Researcher: The target is a bacterial acylphosphatase, at a site where a helix lies beside a strand and charged side chains mingle with greasy ones. How does a nanobody cover the greasy parts while satisfying the polar groups it takes away from water?

The target sequence: MAVKSYKAVIKGIVQGVNFRNFTKLEADRIGIKGYVRNTADGHVEAFLEGEEDLIREIVSIVHTGPLHSTVNEVKLYEQKNLSNFKDFKVIR

The starting nanobody (VHH): QLQLVESGGGLVQAGGSLRLSCTASGSTFAMGWFRQGPGKEREFVAVILVESGRTYYVDSVKGRFTISRDNAKNTLYLQMNSLKSEDTAVYYCAAVRSFFDGKLYWGKGTRVTVSS

Backbone model:
Amino acid sequence: MAVKSYKAVIKGIVQGVNFRNFTKLEADRIGIKGYVRNTADGHVEAFLEGEEDLIREIVSIVHTGPLHSTVNEVKLYEQKNLSNFKDFKVIR
Amino acid sequence: QLQLVESGGGLVQAGGSLRLSCTASGSTFAMGWFRQGPGKEREFVAVILVESGRTYYVDSVKGRFTISRDNAKNTLYLQMNSLKSEDTAVYYCAAVRSFFDGKLYWGKGTRVTVSS
Repeated sequence: MAVKSYKAVIKGIVQGVNFRNFTKLEADRIGIKGYVRNTADGHVEAFLEGEEDLIREIVSIVHTGPLHSTVNEVKLYEQKNLSNFKDFKVIR
Repeated sequence: QLQLVESGGGLVQAGGSLRLSCTASGSTFAMGWFRQGPGKEREFVAVILVESGRTYYVDSVKGRFTISRDNAKNTLYLQMNSLKSEDTAVYYCAAVRSFFDGKLYWGKGTRVTVSS
């Protein structure tokens, strides 16, 4: 089973709607490591590291978003190297 | 481009059942249902991952609604049982075409009205 690392850029009405905490809850439940943060241009950025099947699961789930959010697009960029995150954190 | 065509909405009495359908014009990574009730924001209802078949639901519909998909027909279903007046909404089919380029596509919606 292959461990992969992806950067996800989540676009829409995603800041100020508890999106980062929503993502952390789901990452912890599924077993995904990494972090999530708001970006200056109004998006949410998540680094997702884990087994590819589990990454596909959390990517699906972030499209649903928490109440008051609207997700228009989730764009993924595979990372060449693993960062070997030990947990999943919300970063400001 | 991905086209999504919903059907199956209508008027139904509380406690009744209704089945919604959505046909996609091409392949999808994930498909799901959202709804927008009168005076409310659009909210997530259910999603199915096409490859694994895993499903997720909002808490308010768990045990009453079932999402499913016919892969051969590229058709998404939502079986709605034990309907309540608060389920009254326009139901939107939504889909993501691919894992890497996850633009969300929307259908036009189908209206469900649950009467007492």

Modeller: That depends on matching both shape and chemistry, position by position. All structures and binding effects here come from computation, not measurement. Numbering is sequential along each chain and follows no antibody scheme. Each trial is compared with the parent sequence, meaning the best design so far.

Researcher: I'm thinking about R54K for the binder. Worth it?

Modeller: Not for binding; little change is expected. Arginine lies against the target's E57 and forms a salt bridge with it. Lysine loses the packing but keeps the bridge, which suggests that either positive side chain serves. The parent sequence keeps R54.

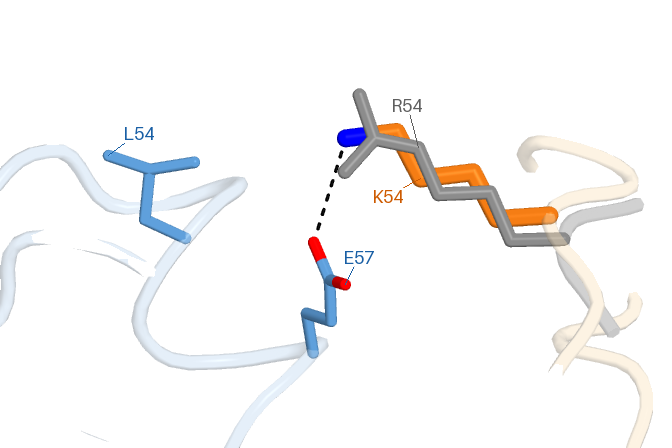
R54K near target L54 and E57, with the old side chain gray, the new one orange and target residues blue. The close-ups each come from a single predicted structure, whose polar contacts are dashed; only those that persist from model to model count as bonds in the text.

Researcher: Briefly: L49M and binding?

Modeller: It is predicted to impair it. Leucine rests against E57 and S60 on the target helix, whereas the methionine variant has no reliable bound arrangement. A longer, more flexible chain may fit less well, so L49 stays.

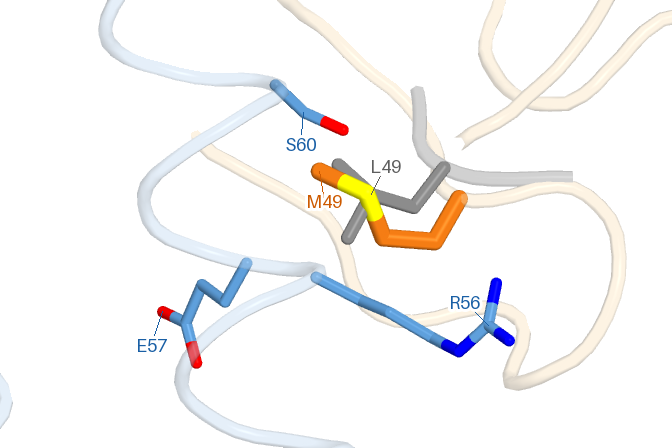
L49M with target R56, E57 and S60.

Researcher: Should G102F go into the affinity-maturation round?

Modeller: No; it seems to undermine modelled binding. The glycine backbone hydrogen-bonds to the target's H63 and to the backbone of its V74. With phenylalanine the complex is uncertain, perhaps because a ring cannot fit where the chains approach so closely.

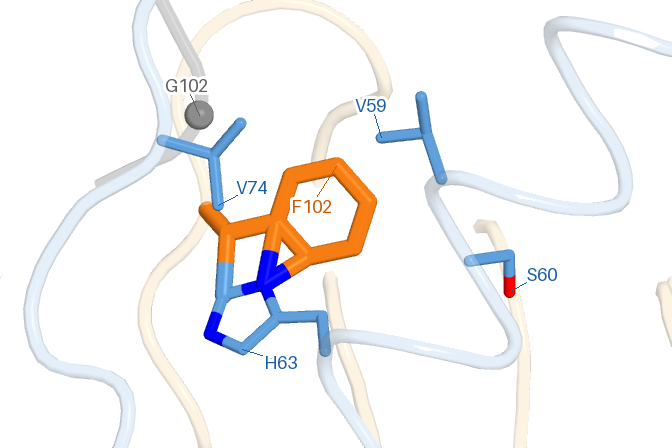
G102F with target V59, S60, H63 and V74.

Researcher: Is Y56M worth making in the binder?

Modeller: Probably not; binding is predicted to fall. Tyrosine hydrogen-bonds to target E57 and lies against both E57 and I61. Methionine has neither the ring nor the hydroxyl, but without a trustworthy pose I cannot say which loss matters.

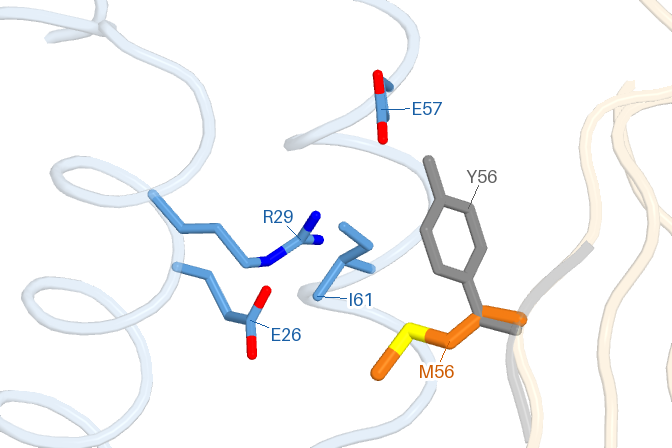
Y56M with target E26, R29, E57 and I61.

Researcher: In short, what does F100V do to binding?

Modeller: It improves it, by prediction. Both residues make a backbone hydrogen bond with target L76, but phenylalanine leans on target Y6, while valine leans on L76 itself. Beta-branched residues favor an extended backbone, which may suit this pairing with a strand. F100V enters the parent sequence.

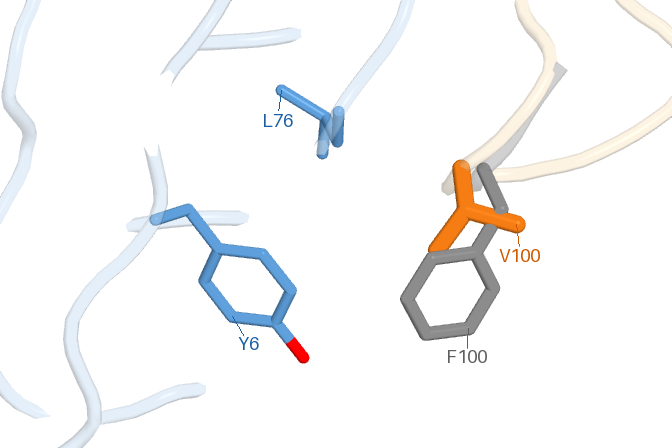
F100V with target Y6 and L76.

Researcher: Does R54N belong in affinity maturation?

Modeller: No; it is expected to weaken binding. Arginine's salt bridge with target E57 gives way to a glancing contact, and binder V47 loses touch with target T64. Since lysine is tolerated, the position probably needs reach and positive charge, both of which asparagine lacks.

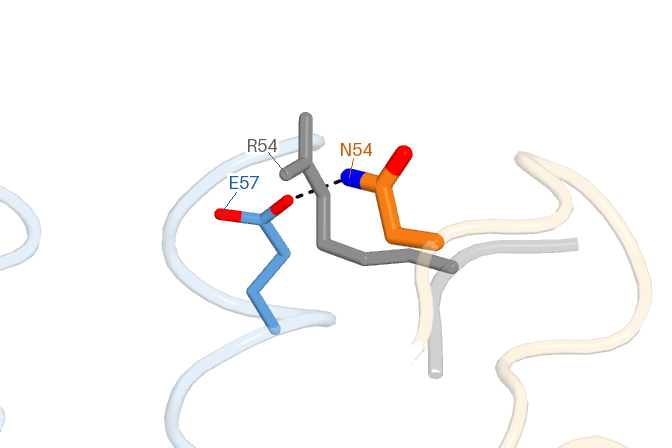
R54N with target E57.

Researcher: I'm considering F29S. Worth it?

Modeller: Probably not; binding is predicted to fall sharply. The binder's ring covers target R56 and S60, and with serine no convincing complex emerges. A small polar group presumably cannot replace that broad surface against the helix.

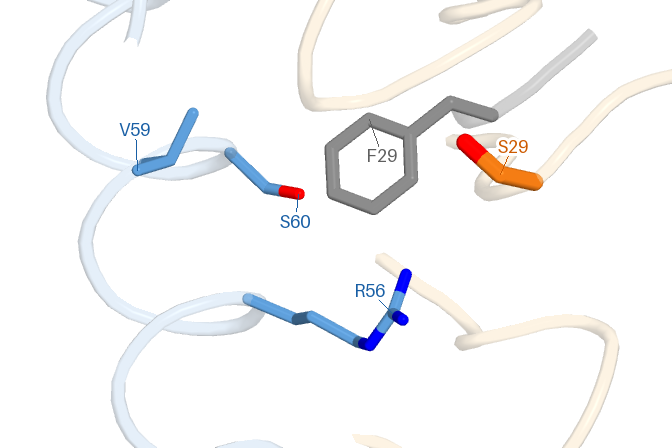
F29S with target R56, V59 and S60.

Researcher: Briefly: V47N and binding?

Modeller: A large predicted improvement. Valine simply touches target T64, whereas asparagine hydrogen-bonds to the backbone of target S60. Binder F29 also gains contact with target V59, so the amide may help seat the nanobody against the helix. V47N is carried forward.

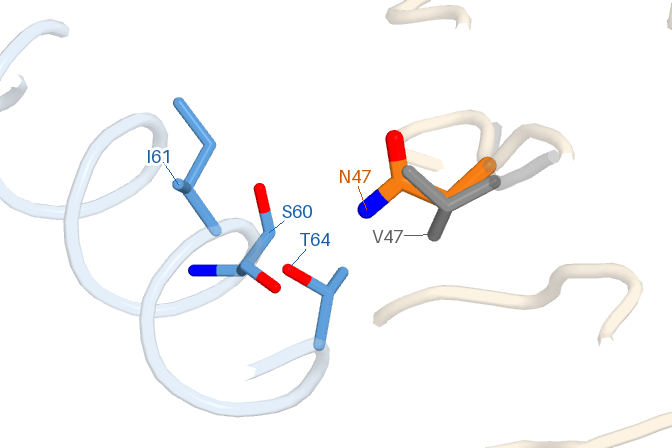
V47N with target S60, I61 and T64.

Researcher: Should F99Y go into the maturation round?

Modeller: No; it seems to undermine computed binding severely. Phenylalanine nestles among the target's Y6, I55, R56, V59 and L76, a largely hydrophobic pocket between helix and sheet. The tyrosine variant cannot be placed with confidence. Its hydroxyl may crowd the pocket or be buried without a partner.

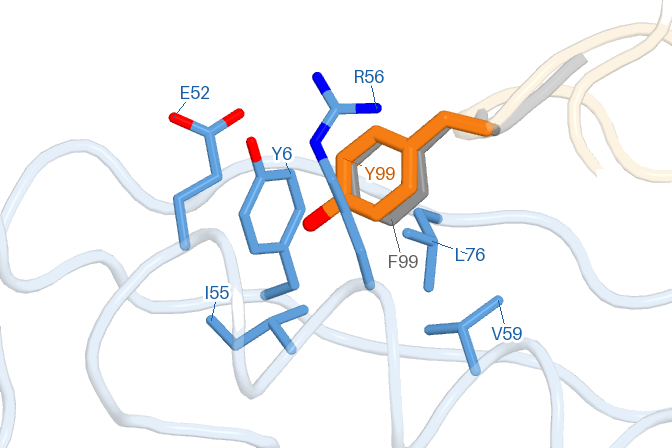
F99Y with target Y6, E52, I55, R56, V59 and L76.

Researcher: What about G102L? Is that mutation worthwhile?

Modeller: Probably not; a steep loss of binding is predicted. Glycine's backbone bonds to target H63 and V74 have no dependable counterpart, because the new pose is uncertain. Leucine fares poorly just as phenylalanine does, so the trouble seems to extend beyond aromatic rings.

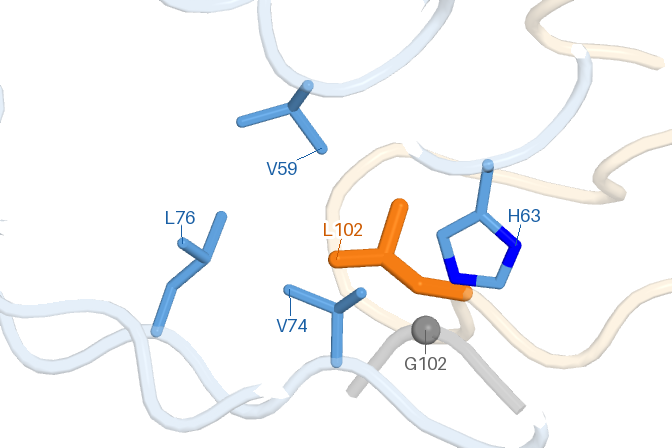
G102L with target V59, H63, V74 and L76.

Researcher: And the effect of Y56F on binding?

Modeller: It greatly impairs it, in the prediction. In the current parent sequence, tyrosine rests on target I61, without its earlier hydrogen bond to target E57. Phenylalanine touches both residues, so the contacts do not explain the drop. The hydroxyl is the only chemical difference and apparently matters.

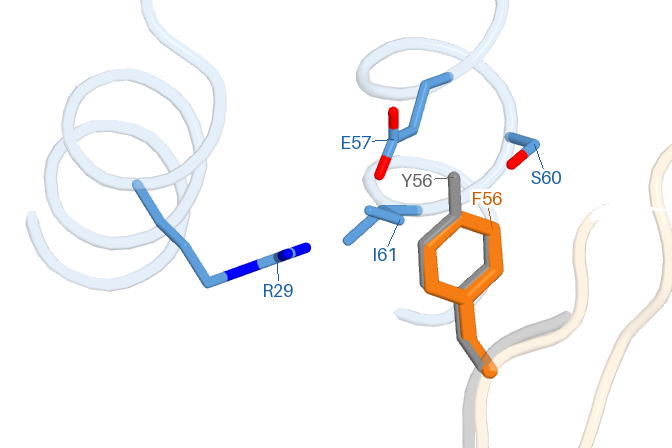
Y56F with target R29, E57, S60 and I61.

Researcher: Should affinity maturation include L104R?

Modeller: Yes; it seems to boost modelled binding. Arginine keeps leucine's contact with target H63 and its backbone pairing with target N72. It adds packing against N72 and a hydrogen bond to the H63 backbone, plausibly because it combines a long stem with a polar tip.

Elsewhere, binder E51 gains a salt bridge with target R56, and binder Y56 meets target E26. Binder N47 trades its bond to target S60 for contact with T64, binder L49 leaves S60, and binder G102 loses its bond to H63. The gain may reflect this whole rearrangement. L104R joins the parent sequence.

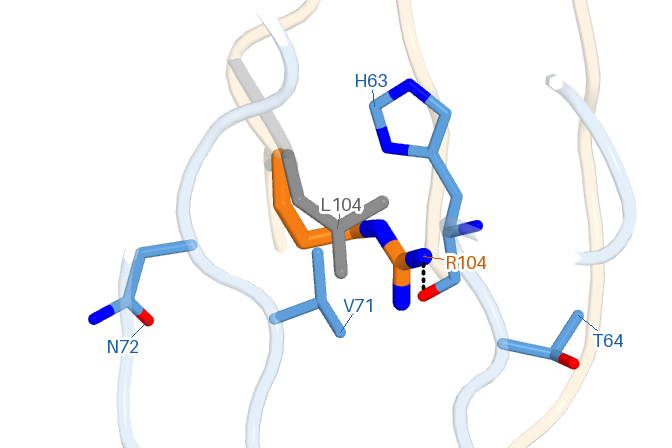
L104R with target H63, T64, V71 and N72.

Researcher: I'm thinking about L49K. Worth it?

Modeller: Probably not; much weaker binding is predicted. Leucine now sits against target R56 and E57, while lysine only grazes them and S60. Some contacts form elsewhere, but others go, including binder F29 with target V59. Taken with methionine, this suggests a need for compact, branched hydrophobic packing, even beside a glutamate.

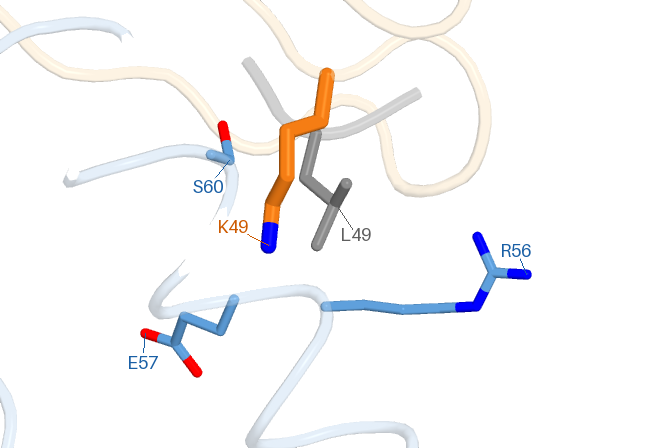
L49K with target R56, E57 and S60.

Researcher: Briefly: F29D and binding?

Modeller: It is expected to impair it badly. The ring spans target R56, V59 and S60, and aspartate leaves the binding mode unresolved. As with serine, lost hydrophobic surface is the likely cost, and a negative charge near that arginine does not appear to compensate.

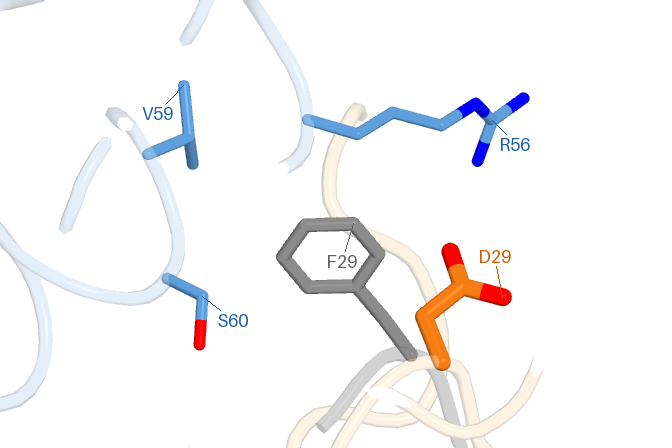
F29D with target R56, V59 and S60.

Researcher: Is G102A one for the maturation round?

Modeller: No; predicted binding suffers greatly. Glycine still pairs with the backbone of target V74, whereas alanine gives no credible placement. Even a methyl group seems too much. Either space is very tight or the loop needs a backbone shape that glycine adopts most easily.

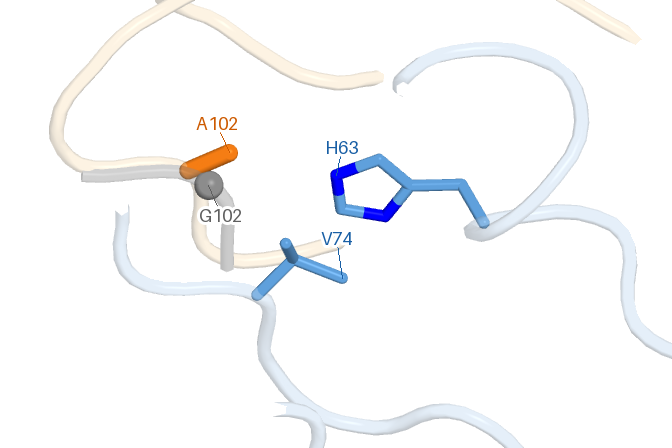
G102A with target H63 and V74.

Researcher: Would D101N be worth making?

Modeller: Probably, yes. A gain in binding is predicted. Both residues merely brush target V74 and K75, and binder V100 loses its packing against target L76, so direct contacts offer no explanation. In the starting design the aspartate lies near target E73, making relief of charge repulsion a possibility. D101N is kept.

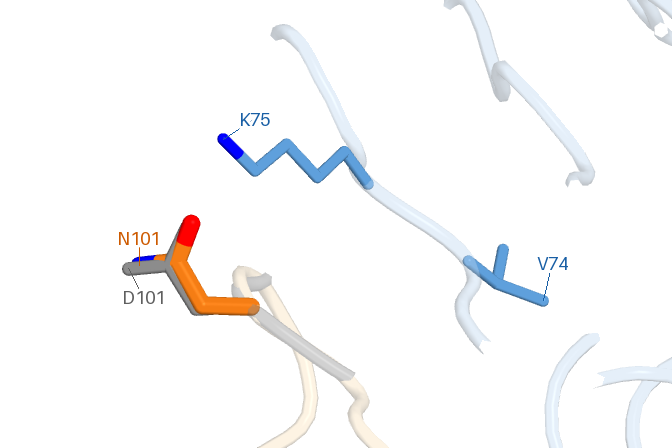
D101N with target V74 and K75.

Researcher: In short, G102Q and binding?

Modeller: A large predicted loss. Glycine's backbone pairing with target V74 is replaced by a complex too uncertain to interpret. A polar side chain fails to rescue the position, which again points to limited space or backbone shape.

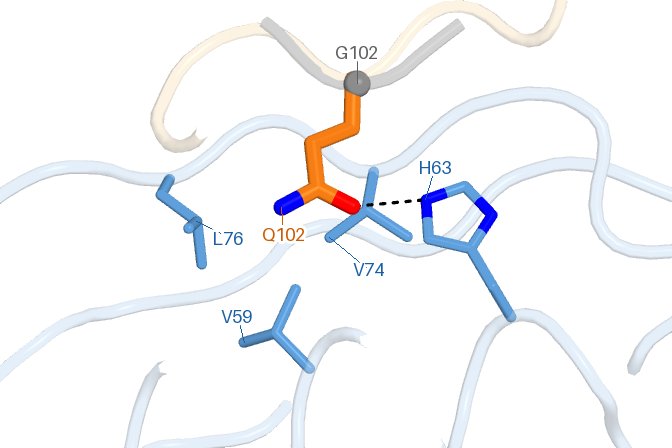
G102Q with target V59, H63, V74 and L76.

Researcher: Which design comes out best overall?

Modeller: The one carrying V47N+F100V+D101N+L104R. It is predicted to bind far better than the start, and its interface is modelled with confidence.

Its sequence: QLQLVESGGGLVQAGGSLRLSCTASGSTFAMGWFRQGPGKEREFVANILVESGRTYYVDSVKGRFTISRDNAKNTLYLQMNSLKSEDTAVYYCAAVRSFVNGKRYWGKGTRVTVSS

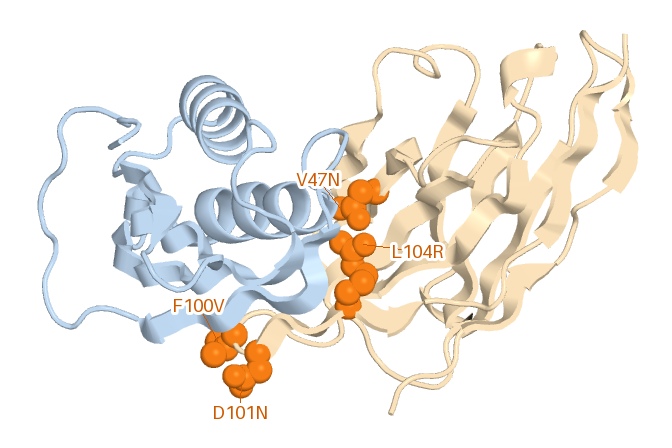
The final complex, with the target pale blue, the binder pale orange and side chains that differ from the start as orange spheres.

Researcher: So what does this target want from a binder?

Modeller: Against the helix, the predictions favor closely fitted hydrophobic groups: binder F99 in the pocket beside the sheet, F29 across target R56, V59 and S60, and L49 against target R56 and E57.

Around these they favor polar partners. Binder position 54 suits a long positive side chain for target E57, and position 47 prefers asparagine to valine. Position 56 suits tyrosine, which in the final model hydrogen-bonds to target E26.

Along the strand they favor backbone pairing, from binder V100, G102 and R104 to target L76, V74 and N72 respectively. The arginine also reaches target H63, and neutral asparagine is preferred to aspartate at binder position 101.

In the binder, the predictions argue against small polar residues at 29, long flexible ones at 49, a short neutral one at 54, removing the hydroxyl at 56, adding one at 99, and replacing glycine at 102.